# Fitting an antibody to a charged, polar patch on a phosphatase

A surface rich in arginines, glutamates and glutamines is comfortable in water. A binder has to replace that water with well-placed charges and hydrogen bonds, while finding what packing it can against the occasional aromatic ring. That was the problem at this site on a tyrosine-specific protein phosphatase domain-containing protein from the Terrabacteria group.

Target sequence: MKEIYHDIFIGNERDYYEIQRENNWAVLHCCKHPFHCQFVGYRGNLPSTHPDYALKRIENEMALNLVDMDRFSENYLNFNRDMFTTAFSFLDEYRLQGYKILIHCNQGESRAPTIGLLYIARLGTFEYADFDTSVQKLRKMYPAYMPKRNIFLTVKSLWRDFVQNSAEEVNT

Starting antibody Fv: VH: QVQLKESGPDLVQPSQTLSLTCTVSGFSVTSSPIHWVRQPPGKGLEWVGTLWSDGKADYNSALKSRLSISRDTSKNQVFLKLSSLETEDTAMYYCTRIEYNEIEGDEKNYWGQGTSVTVSS VL: DIQMTQTTSSLSASLGDRVTFSCRASQDIRKYLNWYQQKPDGTVKLLIFYASSLVSGVPSRFSGSGSGTDYSLTIANLEQEDFATYFCQQFYGGIQTFGSGTKLEIK

Predicted starting complex, target first:
């Protein structure tokens, strides 16, 4: 795993299991399989009317209903905005108590690094105001970064909603 | 379709090194973890180790000092090496995988047929 | 290491019966527990993941429950194919440990 900001780490599924027995962590699982499925208790697809459809929290851990895919759709931008808003509030709760934060997905290459970048950019420094520049900074510190098109364009489209003083407008 | 097939010697001597191969088809060895599990005759299942998608391995603590798990991504193969063999290492050896279908949201657990290994002097 | 205890080595039951298998962890494993079926021919199949989630294609007469250190597998309305050995397996912290297994035998 990689520390991308003070006490904020990105990684893969193995990185989660490595810290799972340690105290003073909060974890964001950026993956439907296996964690959202496990946390809610389902297989296959959950109905969109289910109260835990987007995310489920169990104590210091939250699992997101995210699948790593290439196809981008603007129809999910509001859904993803609401999901990330709730997820980041959860991370803030623990970070402000001095907890270390792990944001992870299965491979640690796509979903988690992209969401992690959005989270640290939201924490409000001018060094992350521009999406494209922020991506280049992430690529330097995390060479494993290989985002799929959906999560990349989703976060690019939502950048202005989360990052104060962003220099880039959201395009649709 | 997805298949896992274990291969290697069926009879080895104590103090030798066991070398097993899991040949994988229908998916890449880099797309999900591969687990090694063994079963001594008349006994239960024992986890041997896991090779993660990033190529890092975790091992059963009792075997760790003698155990190495690696892969050849070009041949789509995972390897198990267990050195300083003891008669207690006699077991059926399996490689296993869980597949997640990201579109359908289904999961499947695949086991190889197993390969029998006897450690006898 | 986390130890998994299945104290009952065998159970006897009749077709149509309801049986419950027990599994205890040496510490809290936070529901990171699976149940496996091994048939007499050696074939192993995952039945339940994460304590209670039924795997695709597994009949609904199988169910799992538990939390903390204590976990159960229940089979309602036993059928001929259910006579097998059942293992619990923890995966908390990425290290796996199996229970010793409980064999279900026909009465």
């Amino acid at each position: 795993m990689k520390e991308i900001y003070h006490d904020i780490f990105i990684g893969n599924e193995r990185d989660y299991y490595e810290i799972q027995r340690e105290n003073n962590w909060a974890v964001l699982h950026c993956c439907k399989h296996p964690f959202h499925c496990q946390f809610v208790g389902y297989r296959g697809n959950l109905p969109s009317t289910h109260p835990d459809y987007a995310l489920k929290r169990i104590e210091n851990e939250m699992a997101l209903n995210l699948v790593d895919m290439d196809r981008f759709s603007e129809n999910y931008l509001n859904f993803n905005r609401d999901m990330f808003t709730t997820a980041f509030s959860f991370l803030d709760e623990y970070r402000l108590q001095g907890y270390k934060i792990l944001i992870h997905c299965n491979q640690g290459e796509s979903r988690a690094p992209t969401i992690g970048l959005l989270y640290i950019a939201r924490l409000g420094t001018f060094e992350y105001a521009d999406f494209d520049t922020s991506v280049q900074k992430l690529r330097k510190m995390y060479p494993a970064y290989m985002p799929k098109r959906n999560i990349f364009l989703t976060v690019k489209s939502l950048w202005r909603d989360f990052v104060q003083n962003s220099a880039e407008e959201v395009n649709t | 379709q997805v298949q896992l097939k274990e291969s290697g010697p069926d009879l080895v001597q104590p103090s030798q090194t066991l070398s097993l191969t899991c040949t994988v088809s229908g998916f890449s060895v880099t797309s999900s973890p591969i687990h090694w599990v063994r079963q001594p005759p008349g006994k239960g299942l024992e986890w041997v180790g896991t090779l993660w998608s990033d190529g890092k391995a975790d091992y059963n603590s009792a075997l760790k000092s003698r155990l190495s798990i690696s892969r050849d991504t070009s041949k789509n193969q995972v390897f198990l090496k267990l050195s300083s063999l003891e008669t207690e290492d006699t077991a059926m050896y399996y490689c296993t995988r869980i597949e997640y279908n990201e579109i359908e949201g289904d999961e499947k657990n695949y086991w190889g047929q197993g390969t029998s290994v006897t450690v006898s002097s | 290491d986390i130890q998994m205890t299945q104290t009952t080595s065998s159970l006897s039951a009749s077709l149509g019966d309801r049986v419950t298998f027990s599994c205890r962890a040496s510490q809290d494993i936070r529901k990171y527990l699976n149940w496996y079926q091994q048939k007499p021919d050696g074939t192993v199949k995952l039945l339940i993941f994460y304590a209670s989630s039924l795997v695709s294609g597994v009949p609904s007469r199988f169910s799992g429950s538990g939390s903390g250190t204590d976990y159960s597998l229940t089979i309602a309305n036993l059928e001929q194919e259910d006579f097998a050995t059942y293992f619990c397996q923890q995966f908390y912290g990425g290290i796996q440990t199996f229970g010793s297994g409980t064999k279900l035998e026909i009465k």

All structures and binding effects described here came from a predictive model, and none from the bench. Antibody residues carry H: or L: for the heavy or light chain and are numbered sequentially along each. Target residues have no prefix, so H33 is a target histidine.

In the starting model, H:W52 lay against R14 and Y17 on a target helix, and H:D58 paired with R14. The light chain covered Y16 through R21, while CDR-H3 reached toward H33, G44 and V67. A script chose the swaps, each made on the best design so far.

## Charged side chains in CDR-L1 and CDR-H3

Round 1 tried L:R30F, and predicted affinity fell sharply. The arginine had formed a salt bridge with E61, and with phenylalanine the model could not place the antibody reliably. An aromatic ring cannot offset a carboxylate's charge, so the lost pairing was a likely cause.

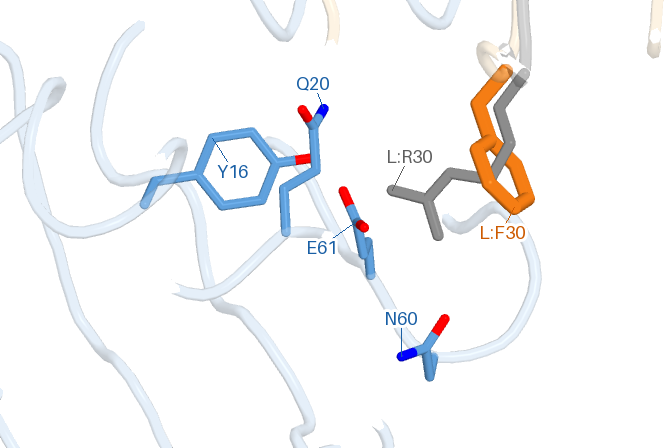
L:R30F overlaid on the earlier pose near Y16, Q20 and E61, with the old side chain gray, the new one orange and target residues blue. In every panel, a dashed line is a polar contact in that particular model; the text follows the consensus of the predictions, so the two can differ.

H:E102L, in round 2, brought a large fall in predicted affinity. The glutamate had rested against V67, which might seem a natural partner for leucine, yet the variant's binding position was uncertain. This spot may have needed a polar group despite its greasy neighbor.

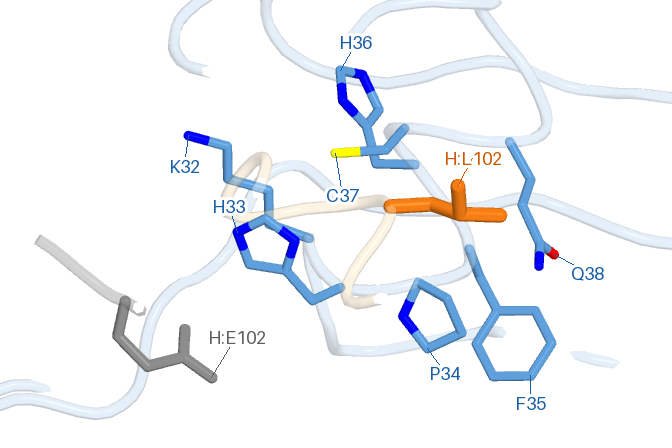
H:E102L overlaid on the earlier pose beside H33, P34 and F35.

With H:D106L in round 3, predicted affinity again fell steeply. The aspartate had only grazed H33, R43 and G44, and the leucine variant gave no trustworthy complex. Such faint contacts explained little, though the acid may have supported the loop's shape or complemented nearby positive charge.

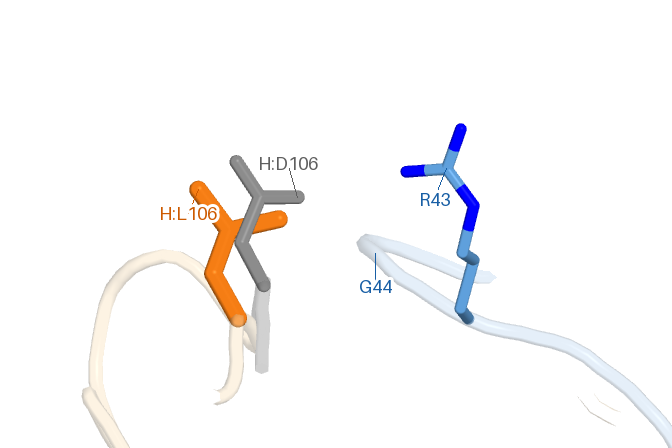
H:D106L with R43 and G44.

## Backbone contacts

Round 4 introduced L:G93Q, and predicted affinity fell a long way. The glycine's backbone had hydrogen-bonded to Q20, whereas the glutamine variant could not be positioned with any certainty. Glycine allows close approaches and unusual backbone angles, either of which a side chain could have spoiled.

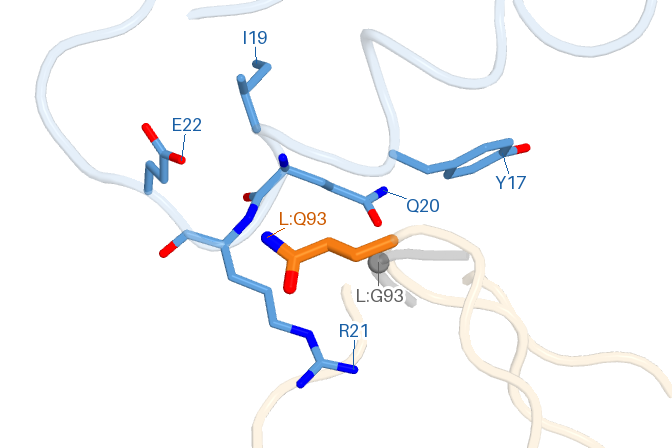
L:G93Q overlaid on the earlier pose near Y17, Q20 and R21.

Predicted affinity fell heavily with H:G105T in round 5. This glycine had made a backbone-to-backbone hydrogen bond with G44, and threonine left the model unsure how the proteins met. Its branched side chain may have been too restrictive where the main chains came so close.

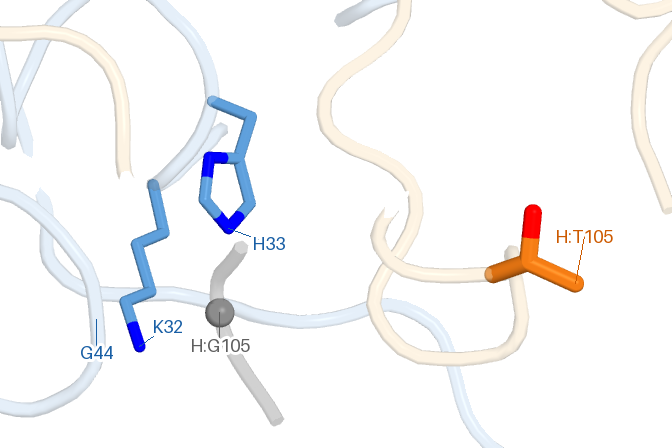
H:G105T overlaid on the earlier pose near K32, H33 and G44.

In round 6, H:S31I made predicted affinity fall. Both serine and isoleucine hydrogen-bonded to Q107 through their backbone, so the contacts did not account for the loss. A bulky hydrophobic group was perhaps a poor fit in these polar surroundings. The starting design remained the best so far.

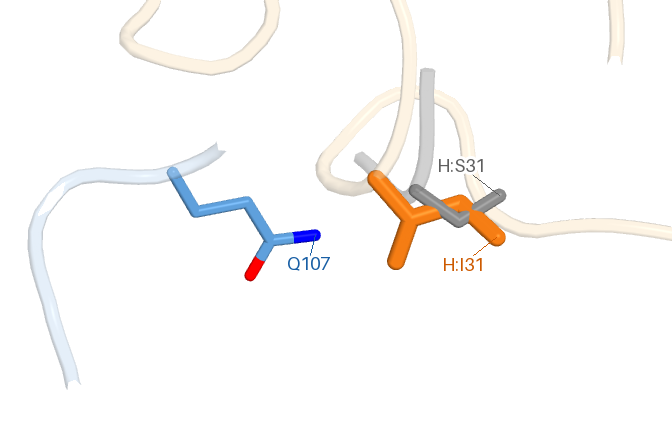
H:S31I beside Q107.

## Along CDR-H3

Round 7 made the swap H:E104Q, and predicted affinity rose. The glutamate had brushed G44 and N45, and the glutamine brushed only G44, so no new bond explained the gain. Removing a charge while keeping the shape may have eased repulsion within this acidic loop. The swap was carried forward.

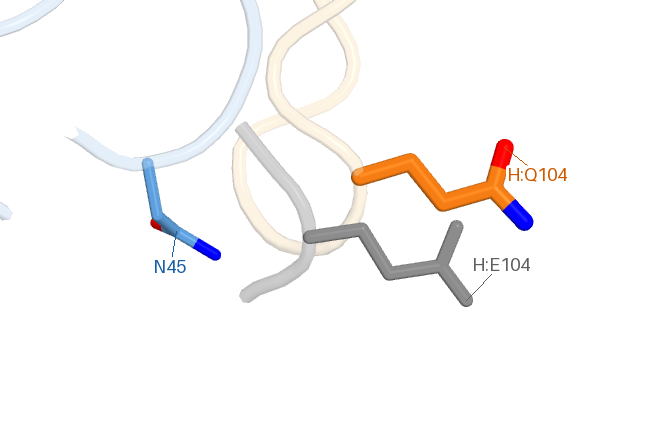
H:E104Q near N45.

H:E102D followed in round 8, with a steep fall in predicted affinity. Aspartate kept the charge but, being a carbon shorter, scarcely reached V67, where glutamate had packed. In this version of the antibody, reach seemed to matter as well as polarity.

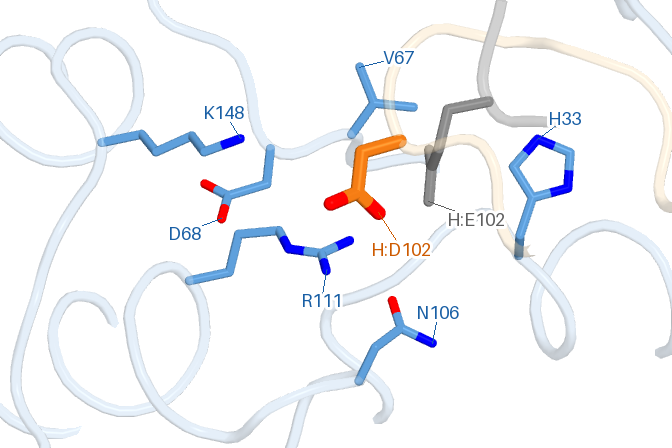
H:E102D with V67, D68 and R111.

For H:N101S in round 9, predicted affinity fell drastically. The asparagine had made only glancing contact with H33, yet serine left no dependable model of the complex. Asparagine often braces loops through hydrogen bonds, so an internal role was plausible, though unproven.

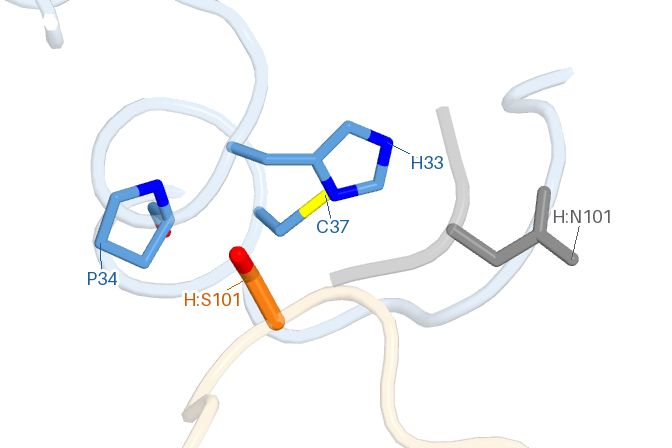
H:N101S overlaid on the earlier pose near H33, P34 and C37.

## Across the heavy-chain loops

Round 10 tested H:P33R, and predicted affinity rose. The proline had no consistent contact with the target, while the arginine reached E13 and formed a salt bridge. H:S53 also gained a hydrogen bond to Q107. Giving the target's acid a long, positive partner probably helped, although releasing proline's backbone constraint could have contributed. This became the best design so far, with H:E104Q retained.

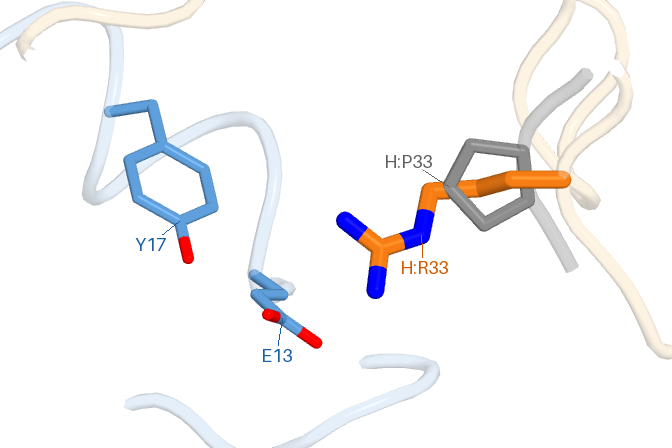
H:P33R with E13 and Y17.

Predicted affinity held about level with H:Y100H in round 11. Tyrosine had packed against H33, whereas the smaller histidine merely skimmed P34. A salt bridge that H:E102 had by then formed with R111 also disappeared. The contacts did not reveal why these losses cost so little, and tyrosine stayed.

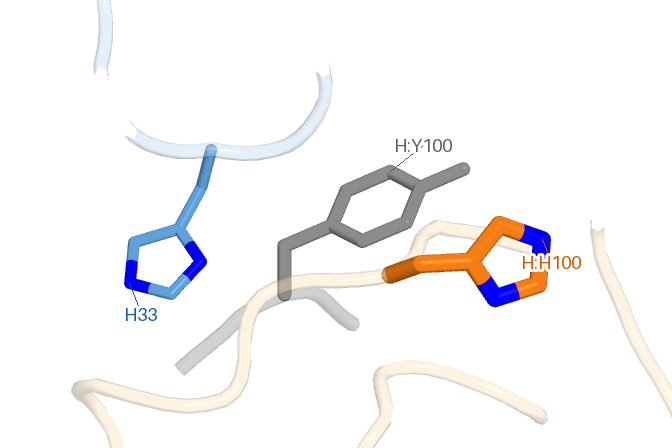
H:Y100H beside H33.

Round 12, H:D58E, left predicted affinity essentially unchanged. The longer acid traded its salt bridge with R14 for one with R21, and H:D54 stepped in to pack and pair with R14. Meanwhile, R21 gained a hydrogen bond from the L:G93 backbone and lost its packing with L:Y92. The rearrangement apparently balanced out, with R14 still served by an acid. The swap was not kept.

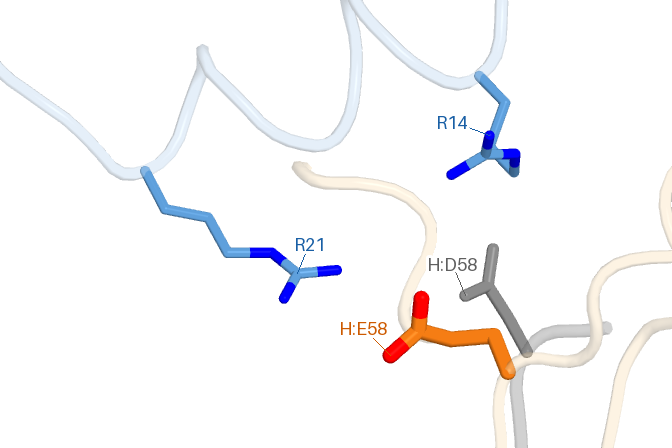
H:D58E with R14 and R21.

When round 13 brought H:D54P, predicted affinity fell sharply. Aspartate had hydrogen-bonded to N12, but proline made only marginal contact with it. Proline has no polar side-chain group and restricts the backbone, so it could have both removed the bond and distorted CDR-H2.

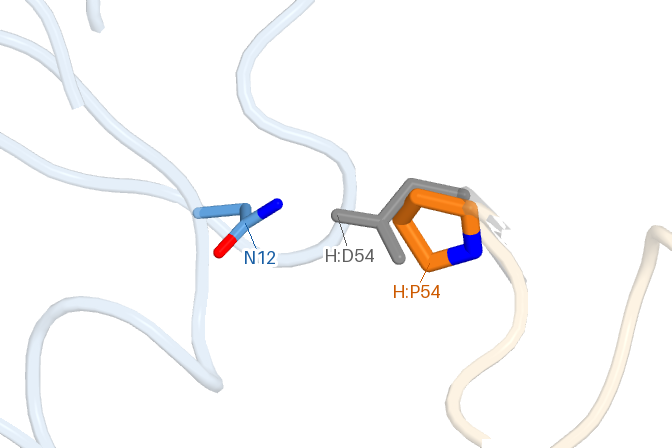
H:D54P beside N12.

## Light-chain aromatics and the neighboring CDR-H3

With L:F91Y in round 14, predicted affinity rose. The phenylalanine, which had packed on Y17 at the start, was by now only just in contact, and tyrosine restored the packing. Its hydroxyl made no evident hydrogen bond to the target, so the benefit may have come from a better-seated ring. It joined H:P33R/H:E104Q in the best design so far.

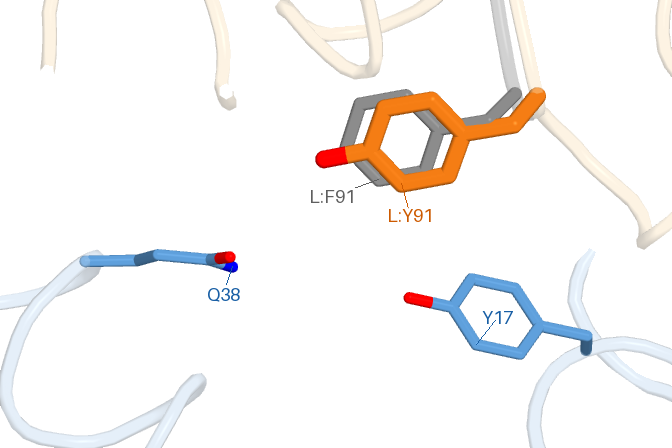
L:F91Y with Y17 and Q38.

Round 15 repeated H:E102D on this newer background, and predicted affinity hardly moved. Glutamate had been pairing with R111 and hydrogen-bonding to the backbone of D68. Aspartate instead bonded to the backbones of R43 and G44 and packed against R43, while H:N101 settled against H33. Unlike in round 8, the shorter acid found alternative partners, which probably compensated. Glutamate was retained.

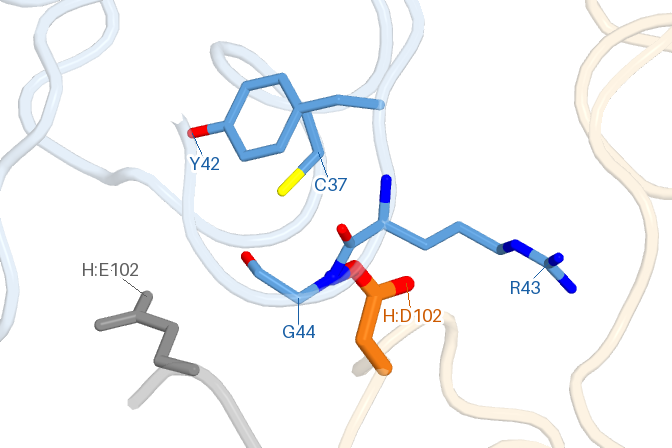
H:E102D near Y42, R43 and G44, with the earlier binder overlaid on the new pose.

L:Y32F, in round 16, produced no clear change in predicted affinity. Tyrosine had hydrogen-bonded to Y16 and Q20 and packed on Y17 and Q20. Phenylalanine gave up the bonds but packed against Y16, Y17 and Q20, suggesting that the ring mattered more than its hydroxyl. Tyrosine stayed.

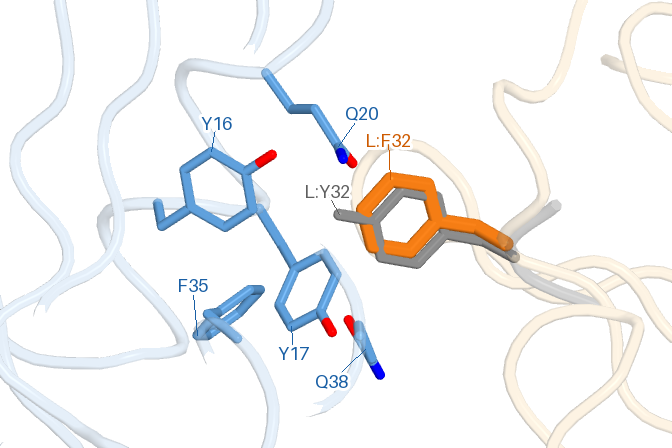
L:Y32F with Y16, Y17 and Q20.

## The whole interface

The best design overall came from round 14 and carried H:P33R/H:E104Q/L:F91Y. Its predicted affinity had risen far above that of the starting antibody, and its interface was modelled with confidence.

Final antibody Fv: VH: QVQLKESGPDLVQPSQTLSLTCTVSGFSVTSSRIHWVRQPPGKGLEWVGTLWSDGKADYNSALKSRLSISRDTSKNQVFLKLSSLETEDTAMYYCTRIEYNEIQGDEKNYWGQGTSVTVSS VL: DIQMTQTTSSLSASLGDRVTFSCRASQDIRKYLNWYQQKPDGTVKLLIFYASSLVSGVPSRFSGSGSGTDYSLTIANLEQEDFATYFCQQYYGGIQTFGSGTKLEIK

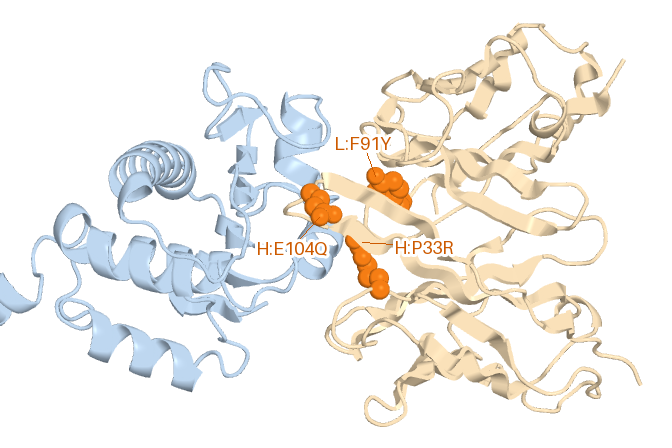
The final complex, with the target pale blue, the antibody pale orange and the changed side chains as orange spheres.

The predictions favored matching the target's charges: arginine at H:33 for E13, arginine at L:30 for E61, and an acid for R14, supplied by H:D58. They also favored aspartate over proline at H:54, facing N12. At H:102, glutamate reached D68 and R111, while aspartate was tolerated only on the later background.

Around Y17 and Q20, the predictions favored aromatic rings. Tyrosine beat phenylalanine at L:91, either served at L:32, and H:W52 and L:Y92 packed there without being tested. Histidine could stand in for tyrosine at H:100. Away from firm contacts, neutral glutamine was preferred to glutamate at H:104.

The changes to avoid, by these predictions, were adding side chains to the glycines at L:93 and H:105, and putting hydrophobic residues in place of L:R30, H:S31, H:E102 or H:D106. H:N101 also deserved caution: like H:D106, it hardly touched the target, yet the replacement tried there brought a large fall in predicted affinity.